# A nanobody against a bacterial N-acetyltransferase

One helical methionine of the target, a bacterial N-acetyltransferase, lay where the framework and the long third loop (CDR3) of the starting nanobody came together, with valine, isoleucine, tyrosine and leucine gathered around it. All structures and outcomes described here were computed, and none has been tested by experiment.

Target sequence: MIRVVQKTDITKVADIWLDTNIKAHNFISAQYWESNYEMVKEMLLQAEVYVCESNGEIQGFIGLNGDYIEGIFVCDRLQSQGIGKLLLDFVKESRTQLSLNVYQKNTRAIHFYQREGFEIQNEGLDEATGEKDYVMTWR

Starting nanobody: QLQLVESGGGLVQAGGSLRLSCTASGSTKVKGWFRQGPGKEREFVAVIILNNGKTYYVDSVKGRFTISRDNAKNTLYLQMNSLKSEDTAVYYCAASHGLLSAISYWGKGTRVTVSS

Computed backbone of the complex, before any changes:
């Protein structure tokens, strides 16, 4: 079910990245995410990425850079089925600590990470969007 | 406090060259250039991953544009050669915290106009 991303997956993974960010962040314009899509598609080849796959369909993925979680992204129609927890638990097996950034208005993600043992460490401002964020850590 | 200050824009004839500079301090993982042409959306141009130096370009500029940096001067460059009228845009220096993050910091932009 969980495997390393393959080159042939990249377009689908990038589409999930775009769709999930737009839907999770209604306080930020869709254009903001769309303008970053091509850059992120290139960057997916550089990050450590694991996909959750069932019957040849990618259901979600987790991206990492060392101990930093770039994000956990689950297809909208498949959310609330525990896929995010499966992806997170998979990477916890090889890590002693993790960190991430999350917008303060993304309360669903904050509650998810808190349930999964993350704590808020710092807050700041994402200057590109003007939105406040948190740094969260797990240890 | 990440500060991004662009310079080097101007008017140039088609086929010509320009070099954009961006003074960029602070700790980020990705720095790059985006542009916004008249009546168009802001689009990715080029990025550099700071920890390994790898570079990536949008297809329309490959072979013509080169992104580079000078670590001693905290300066990011975009060398633009063989300029076309379609390269006319405001060029923005940009930075993000992570590899899969959207841009977190923008410069104010520098205008490039390619004539004839």
């Amino acid at each position: 079910m969980i495997r390393v991303v393959q080159k042939t997956d990249i377009t689908k993974v990038a589409d999930i990245w775009l769709d999930t960010n737009i839907k999770a962040h209604n306080f930020i314009s869709a254009q903001y995410w769309e303008s970053n899509y091509e850059m992120v598609k290139e960057m997916l080849l550089q990050a450590e990425v694991y996909v959750c796959e069932s019957n040849g369909e990618i259901q979600g993925f987790i991206g990492l850079n060392g101990d930093y979680i770039e994000g956990i992204f689950v297809c909208d129609r498949l959310q609330s089925q525990g896929i995010g927890k499966l992806l997170l638990d998979f990477v916890k097996e090889s890590r002693t600590q993790l960190s991430l950034n999350v917008y303060q208005k993304n309360t669903r993600a904050i509650h998810f990470y808190q349930r999964e043992g993350f704590e808020i460490q710092n807050e700041g401002l994402d200057e590109a969007t003007g939105e406040k964020d948190y740094v969260m850590t797990w240890r | 406090q990440l500060q991004l200050v662009e310079s080097g824009g101007g008017l140039v004839q088609a086929g010509g060259s320009l070099r954009l500079s961006c003074t960029a301090s602070g700790s980020t993982k990705v720095k790059g250039w985006f542009r916004q042409g008249p009546g168009k959306e802001r689009e990715f141009v080029a990025v550099i991953i700071l920890n390994n130096g790898k570079t990536y370009y949008v297809d329309s500029v490959k072979g013509r544009f080169t992104i580079s940096r000078d670590n001693a001067k905290n300066t990011l460059y975009l060398q633009m050669n063989s300029l076309k009228s379609e390269d006319t845009a405001v060029y923005y220096c940009a930075a993000s915290h992570g590899l899969l993050s959207a841009i977190s910091y923008w410069g104010k932009g520098t205008r490039v106009t390619v004539s004839s």

Numbering runs sequentially along each chain and follows no antibody scheme.

## The helix face and its rim

The first trial, K54Y, replaced a binder lysine that only grazed target Gln46. Predicted affinity rose, and the variant became the running best. Tyr54 hydrogen-bonded to target Glu42 and lay against Glu42, Met43 and Gln46, while binder Tyr56 gave up its contacts with the latter two. A ring probably covered this helix better than a flexible lysine could.

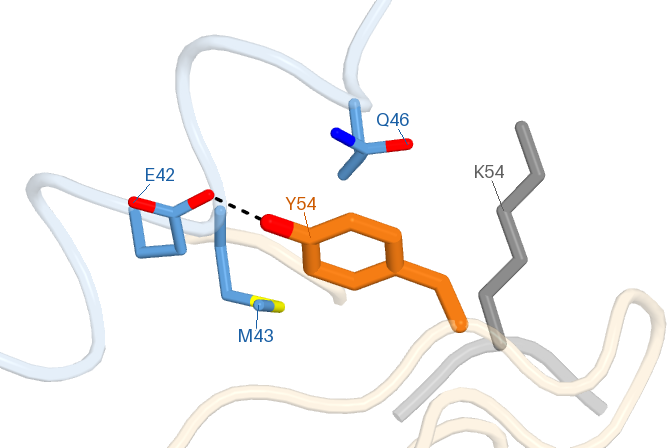
K54Y beside target Glu42, Met43 and Gln46, with the old side chain gray, the new one orange and target residues blue. The close-ups each come from a single predicted structure, whose polar contacts are dashed; some don't hold up in repeat predictions, and the text doesn't count them.

L99Y changed a CDR3 leucine that rested on target Ala47 and bonded through its backbone to Glu70. The replacement was predicted to be neutral and was not kept. Tyrosine preserved both contacts and reached Gln46, but binder Leu100 came away from target Met43, so gain and loss may have cancelled.

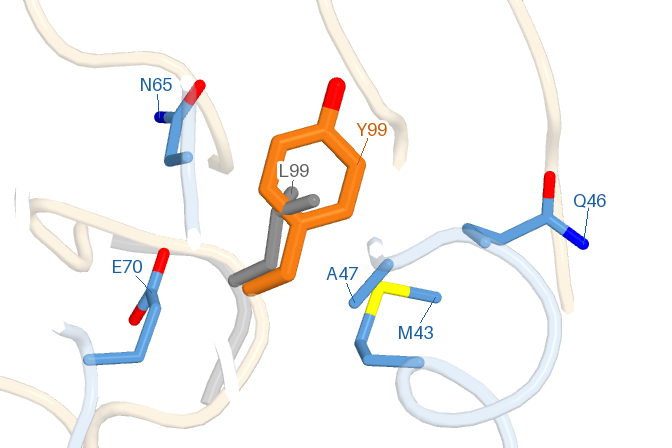
L99Y among target Met43, Gln46, Ala47, Asn65 and Glu70.

Binder Lys29, which just brushed target Asn65, was replaced in K29R. By the model, binding was about as likely as before, and lysine stayed. Arginine made a hydrogen bond to Asn65 and a salt bridge with target Glu70. Such polar pairs often do little more than repay the cost of shedding water, which may have been so here.

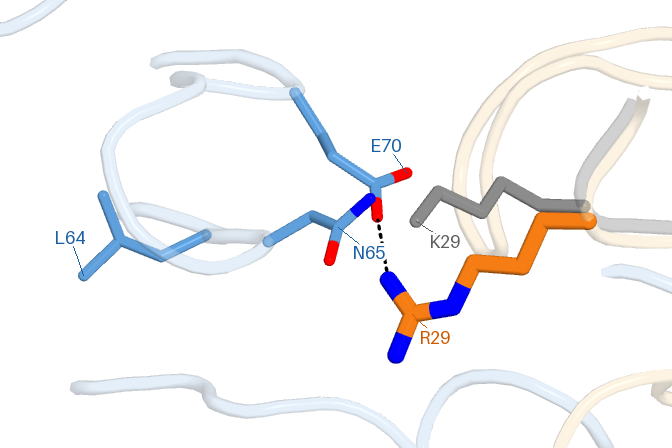
K29R near target Leu64, Asn65 and Glu70.

## The core of the site

A102L enlarged a binder alanine tucked against target Tyr32, Trp33 and Asn36. It underperformed the running best in silico by a wide margin. Leucine also reached target Trp17, but the backbone hydrogen bond from binder Ile103 to Asn36 was lost, suggesting that the extra bulk shifted the loop.

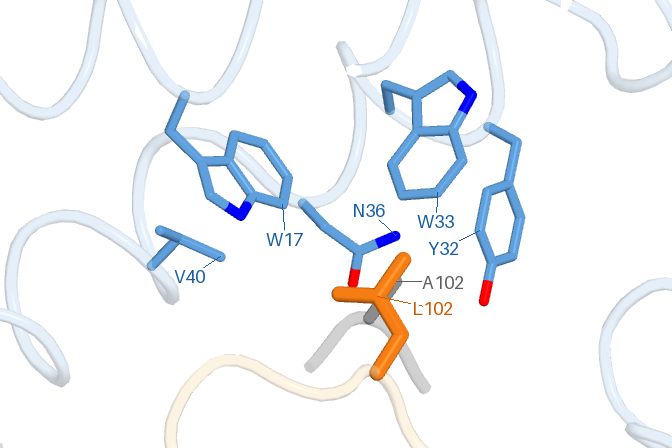
A102L with target Trp17, Tyr32, Trp33, Asn36 and Val40.

In I49P, the binder gave up an isoleucine that leaned on target Met43 and Gln46. Predicted affinity fell steeply. The model could not place this variant reliably, so no new contacts could be read. Proline lacks an amide hydrogen and restricts the backbone, and it may have distorted the strand leading into CDR2.

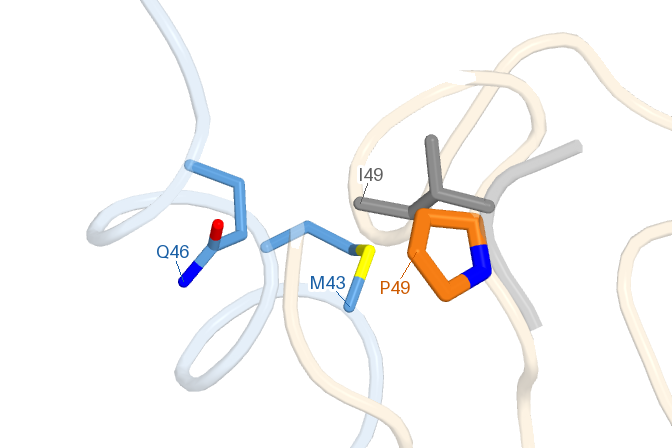
I49P laid onto the earlier design's pose, beside target Met43 and Gln46.

L100N altered a binder leucine that sat among target Met43, Leu44, Ala47 and Glu70, its backbone bonded to Trp17 and Glu70. The variant was far less likely to bind, by the model. Asparagine still had backbone bonds to those two, but its side chain lay against target Asn21 and Trp33, hydrogen-bonding to the former. A polar amide was presumably a poor match for the greasy pocket that leucine had filled.

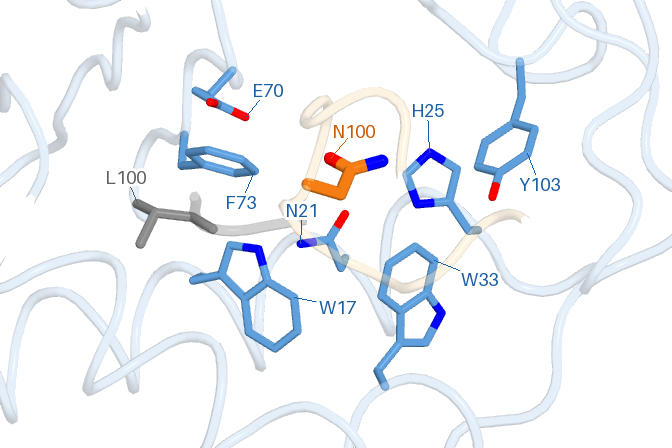
L100N, with the old binder laid onto the new pose, near target Trp17, Asn21, Trp33 and Glu70.

L100F put an aromatic ring in place of the same pocket leucine. This was predicted to impair binding severely. Phenylalanine retained the leucine's contacts and added target Val40, Phe61, Gly63 and Phe73, while binder Ala102 lost touch with target Tyr32 and Asn36. The longer list of neighbours probably reflected crowding.

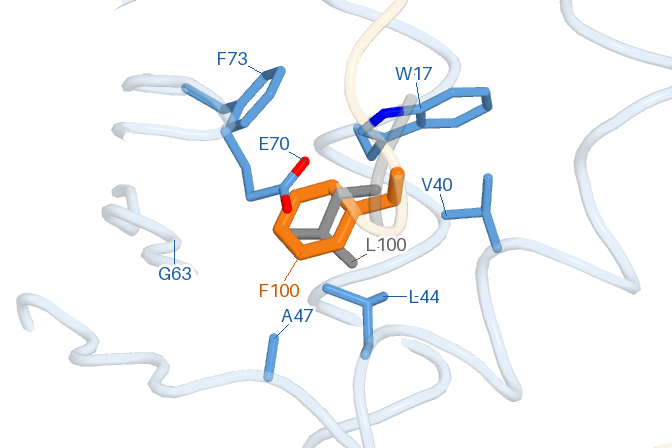
L100F among target Trp17, Val40, Leu44, Ala47, Gly63, Glu70 and Phe73.

## The acidic loop and the flanks of CDR3

Binder Ser104, changed in S104Y, shared a backbone-to-backbone hydrogen bond with target Ala128. The replacement was predicted to be deleterious. The bond disappeared, tyrosine merely skimmed target Met39 and the loop from Asp126 to Ala128, and binder Phe34 lost its contact with Met39. The ring apparently found no seat there.

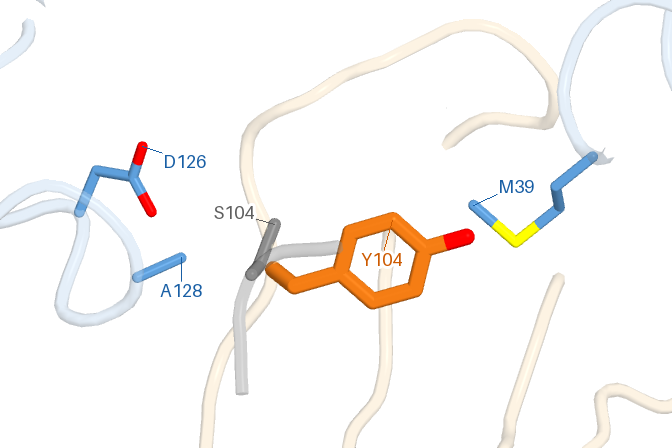
S104Y near target Met39, Asp126 and Ala128.

K29L returned to the binder lysine at the fringe of target Asn65. This variant outperformed the running best in silico and took its place. Leucine was scarcely in contact with Asn65 either, although binder Leu99 now met target Met43. The direct contacts did not explain the gain; an effect on how the binder's own loops packed is one possibility.

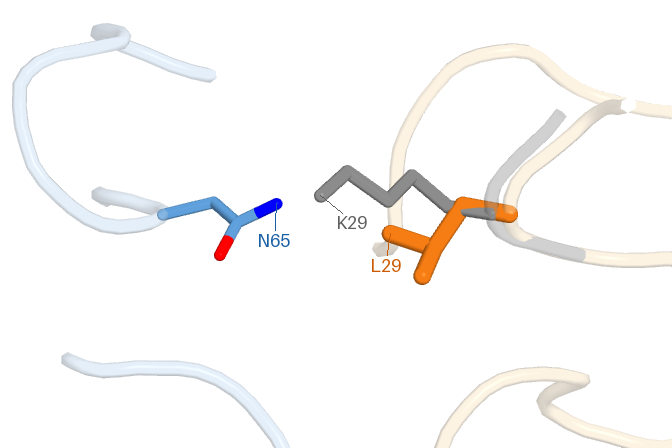
K29L beside target Asn65.

With A102H, histidine replaced the binder alanine next to target Tyr32, Trp33 and Asn36. A large fall in predicted affinity followed. Histidine hydrogen-bonded to target Tyr103 and Asp126 but no longer touched Asn36. As with leucine, new contacts seemed unable to make up for the close fit of a methyl group.

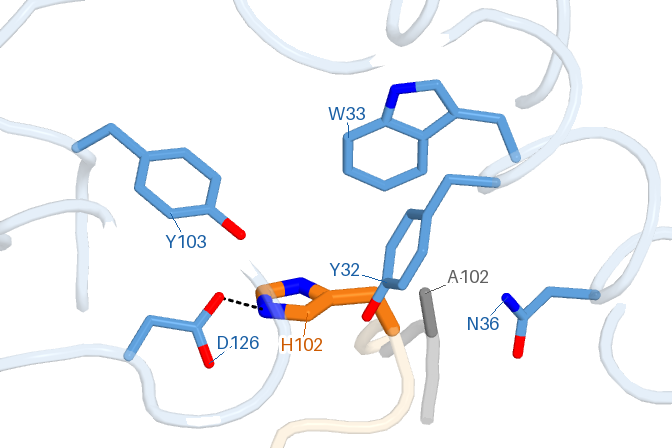
A102H with target Tyr32, Trp33, Asn36, Tyr103 and Asp126.

S104V exchanged the binder serine whose backbone paired with target Ala128. The model rated it much less likely to bind. Valine kept that bond and rested against target Asp126, so the contacts left the size of the loss unexplained. A branched, nonpolar group may have been unwelcome beside the carboxylate.

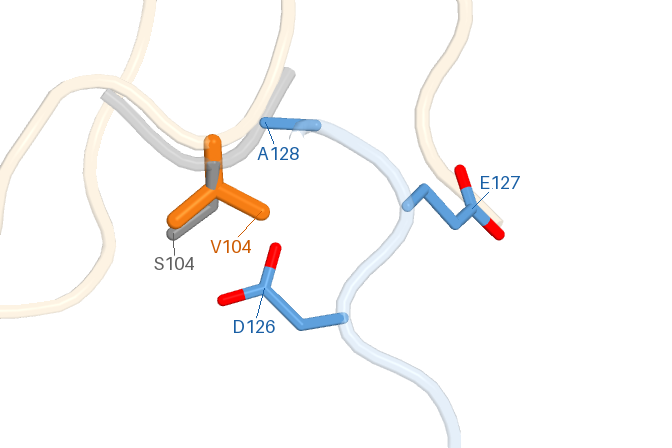
S104V alongside target Asp126, Glu127 and Ala128.

L99R introduced a charge where binder Leu99 touched target Met43 and Ala47 and bonded by its backbone to Glu70. It underperformed in silico. Arginine held these contacts and added a hydrogen bond to the backbone of target Gln46, but binder Leu100 lost Met43. Since tyrosine had caused that same loss without penalty, charge against a nonpolar patch was the likelier cost.

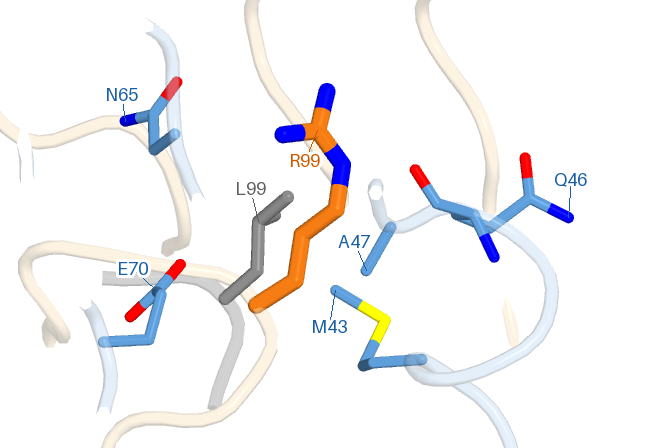
L99R among target Met43, Gln46, Ala47, Asn65 and Glu70.

In L29F, the recently adopted leucine, still hardly touching target Asn65, became phenylalanine. Predicted affinity fell, and Leu29 was retained. The ring did settle against Asn65, as arginine had, so closer contact with that residue was evidently not what this position rewarded.

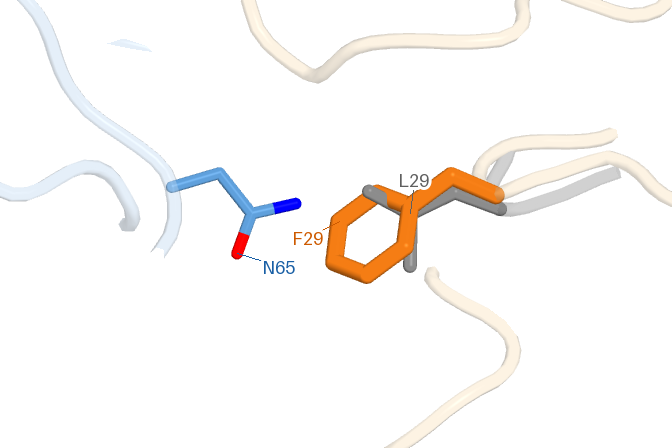
L29F beside target Asn65.

## The tip of CDR3

L100F was tried again, now with Leu29 present, on the binder leucine lodged among target Met43, Leu44 and Ala47. It was predicted to be strongly deleterious. The ring again extended to target Phe61, Gly63 and Phe73, and this time binder Tyr54 lost contact with Met43. In both backgrounds something else gave way, consistent with a side chain too large for the pocket.

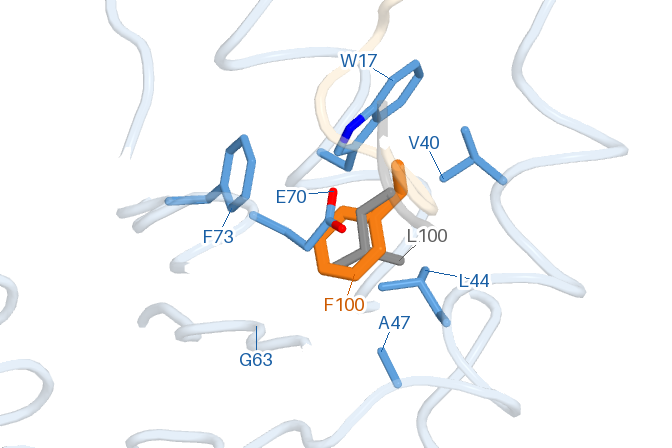
L100F with target Trp17, Val40, Leu44, Ala47, Gly63, Glu70 and Phe73.

S101R replaced a binder serine in only glancing contact with target Met39, Val40 and Glu70. It was predicted to improve binding and was carried forward. Arginine hydrogen-bonded to target Tyr68 and lay against target Asn101; elsewhere, binder Ser104 gained a hydrogen bond to target Asp126, and binder Glu41 packed against target Gln31. The long side chain probably reached partners beyond the range of serine without unseating its neighbours.

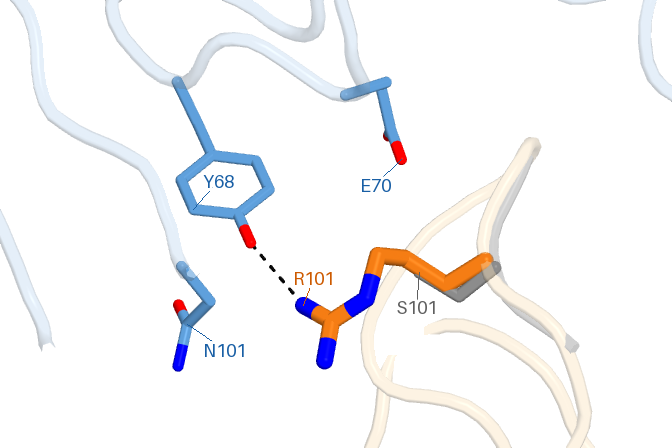
S101R near target Tyr68, Glu70 and Asn101.

A102Y placed tyrosine where the binder's alanine met target Tyr32, Trp33 and Asn36. In silico, it greatly underperformed the running best. The ring touched target Tyr103 in place of Asn36, and the backbone bond from binder Ile103 to Asn36 broke. Every larger residue tried here had cost some contact with Asn36, which pointed to a limit on size.

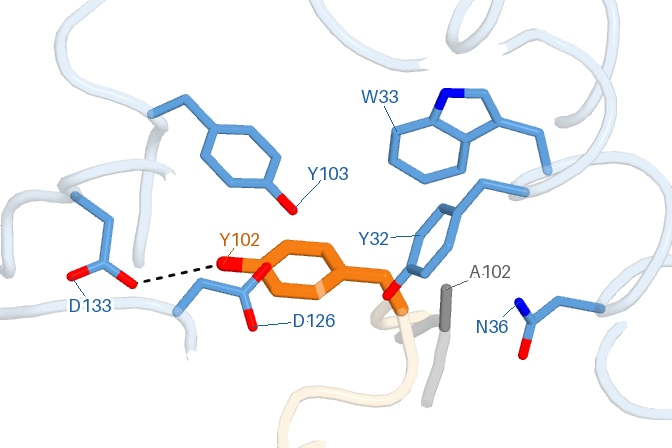
A102Y with target Tyr32, Trp33, Asn36, Tyr103, Asp126 and Asp133.

L99F changed the binder leucine that by now lay across target Met43, Gln46 and Ala47. Predicted affinity dropped sharply, so leucine remained. Phenylalanine kept those contacts and added Asn65, but binder Arg101, Ser104 and Glu41 lost their recently gained contacts with target Asn101, Asp126 and Gln31, respectively. Tyrosine had been neutral in an earlier background, so ring size alone was no explanation; perhaps the loop carrying Arg101 had less freedom to adjust.

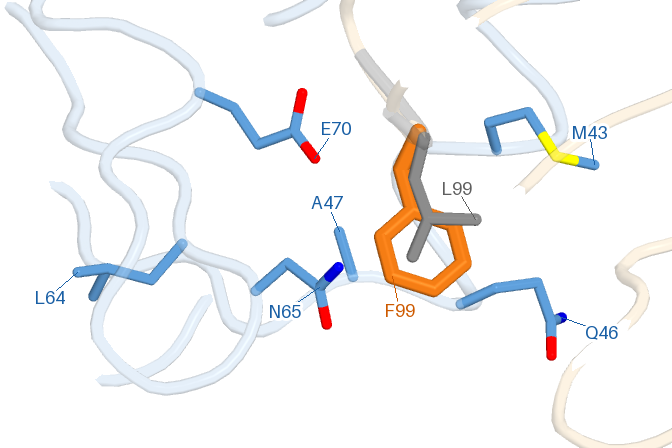
L99F among target Met43, Gln46, Ala47, Leu64, Asn65 and Glu70.

## The whole interface

The best design overall was K29L+K54Y+S101R. It far outperformed the start in silico, and its interface was predicted with confidence.

Final nanobody: QLQLVESGGGLVQAGGSLRLSCTASGSTLVKGWFRQGPGKEREFVAVIILNNGYTYYVDSVKGRFTISRDNAKNTLYLQMNSLKSEDTAVYYCAASHGLLRAISYWGKGTRVTVSS

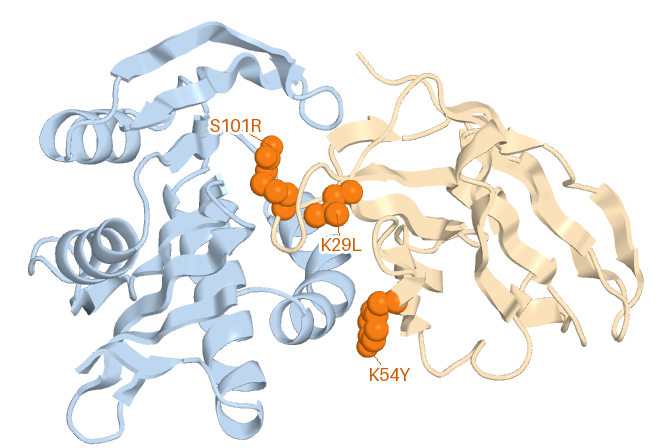
The final complex, with the target pale blue, the binder pale orange and the side chains that differ from the start as orange spheres.

The predictions favored a closely fitted CDR3, held by backbone hydrogen bonds to target Trp17, Tyr32, Asn36, Glu70 and Ala128. On the binder, that meant leucine at 99, leucine at 100 for the hydrophobic pocket, arginine at 101 reaching target Tyr68, a small alanine at 102, and a small, polar serine at 104 beside the acidic loop. Outside CDR3, they favored nonpolar cover for target Met39 and Met43, supplied by binder Phe34, Phe44, Val47, Ile49 and Tyr54, together with leucine at binder position 29.

They argued against proline at 49, a ring or polar amide at 100, added bulk at 102 or 104, arginine at 99, and phenylalanine at 29 or 99. The predicted gains all came where the original side chain had made little contact with the target, whereas enlarging a residue that was already seated often added contacts but never raised predicted affinity.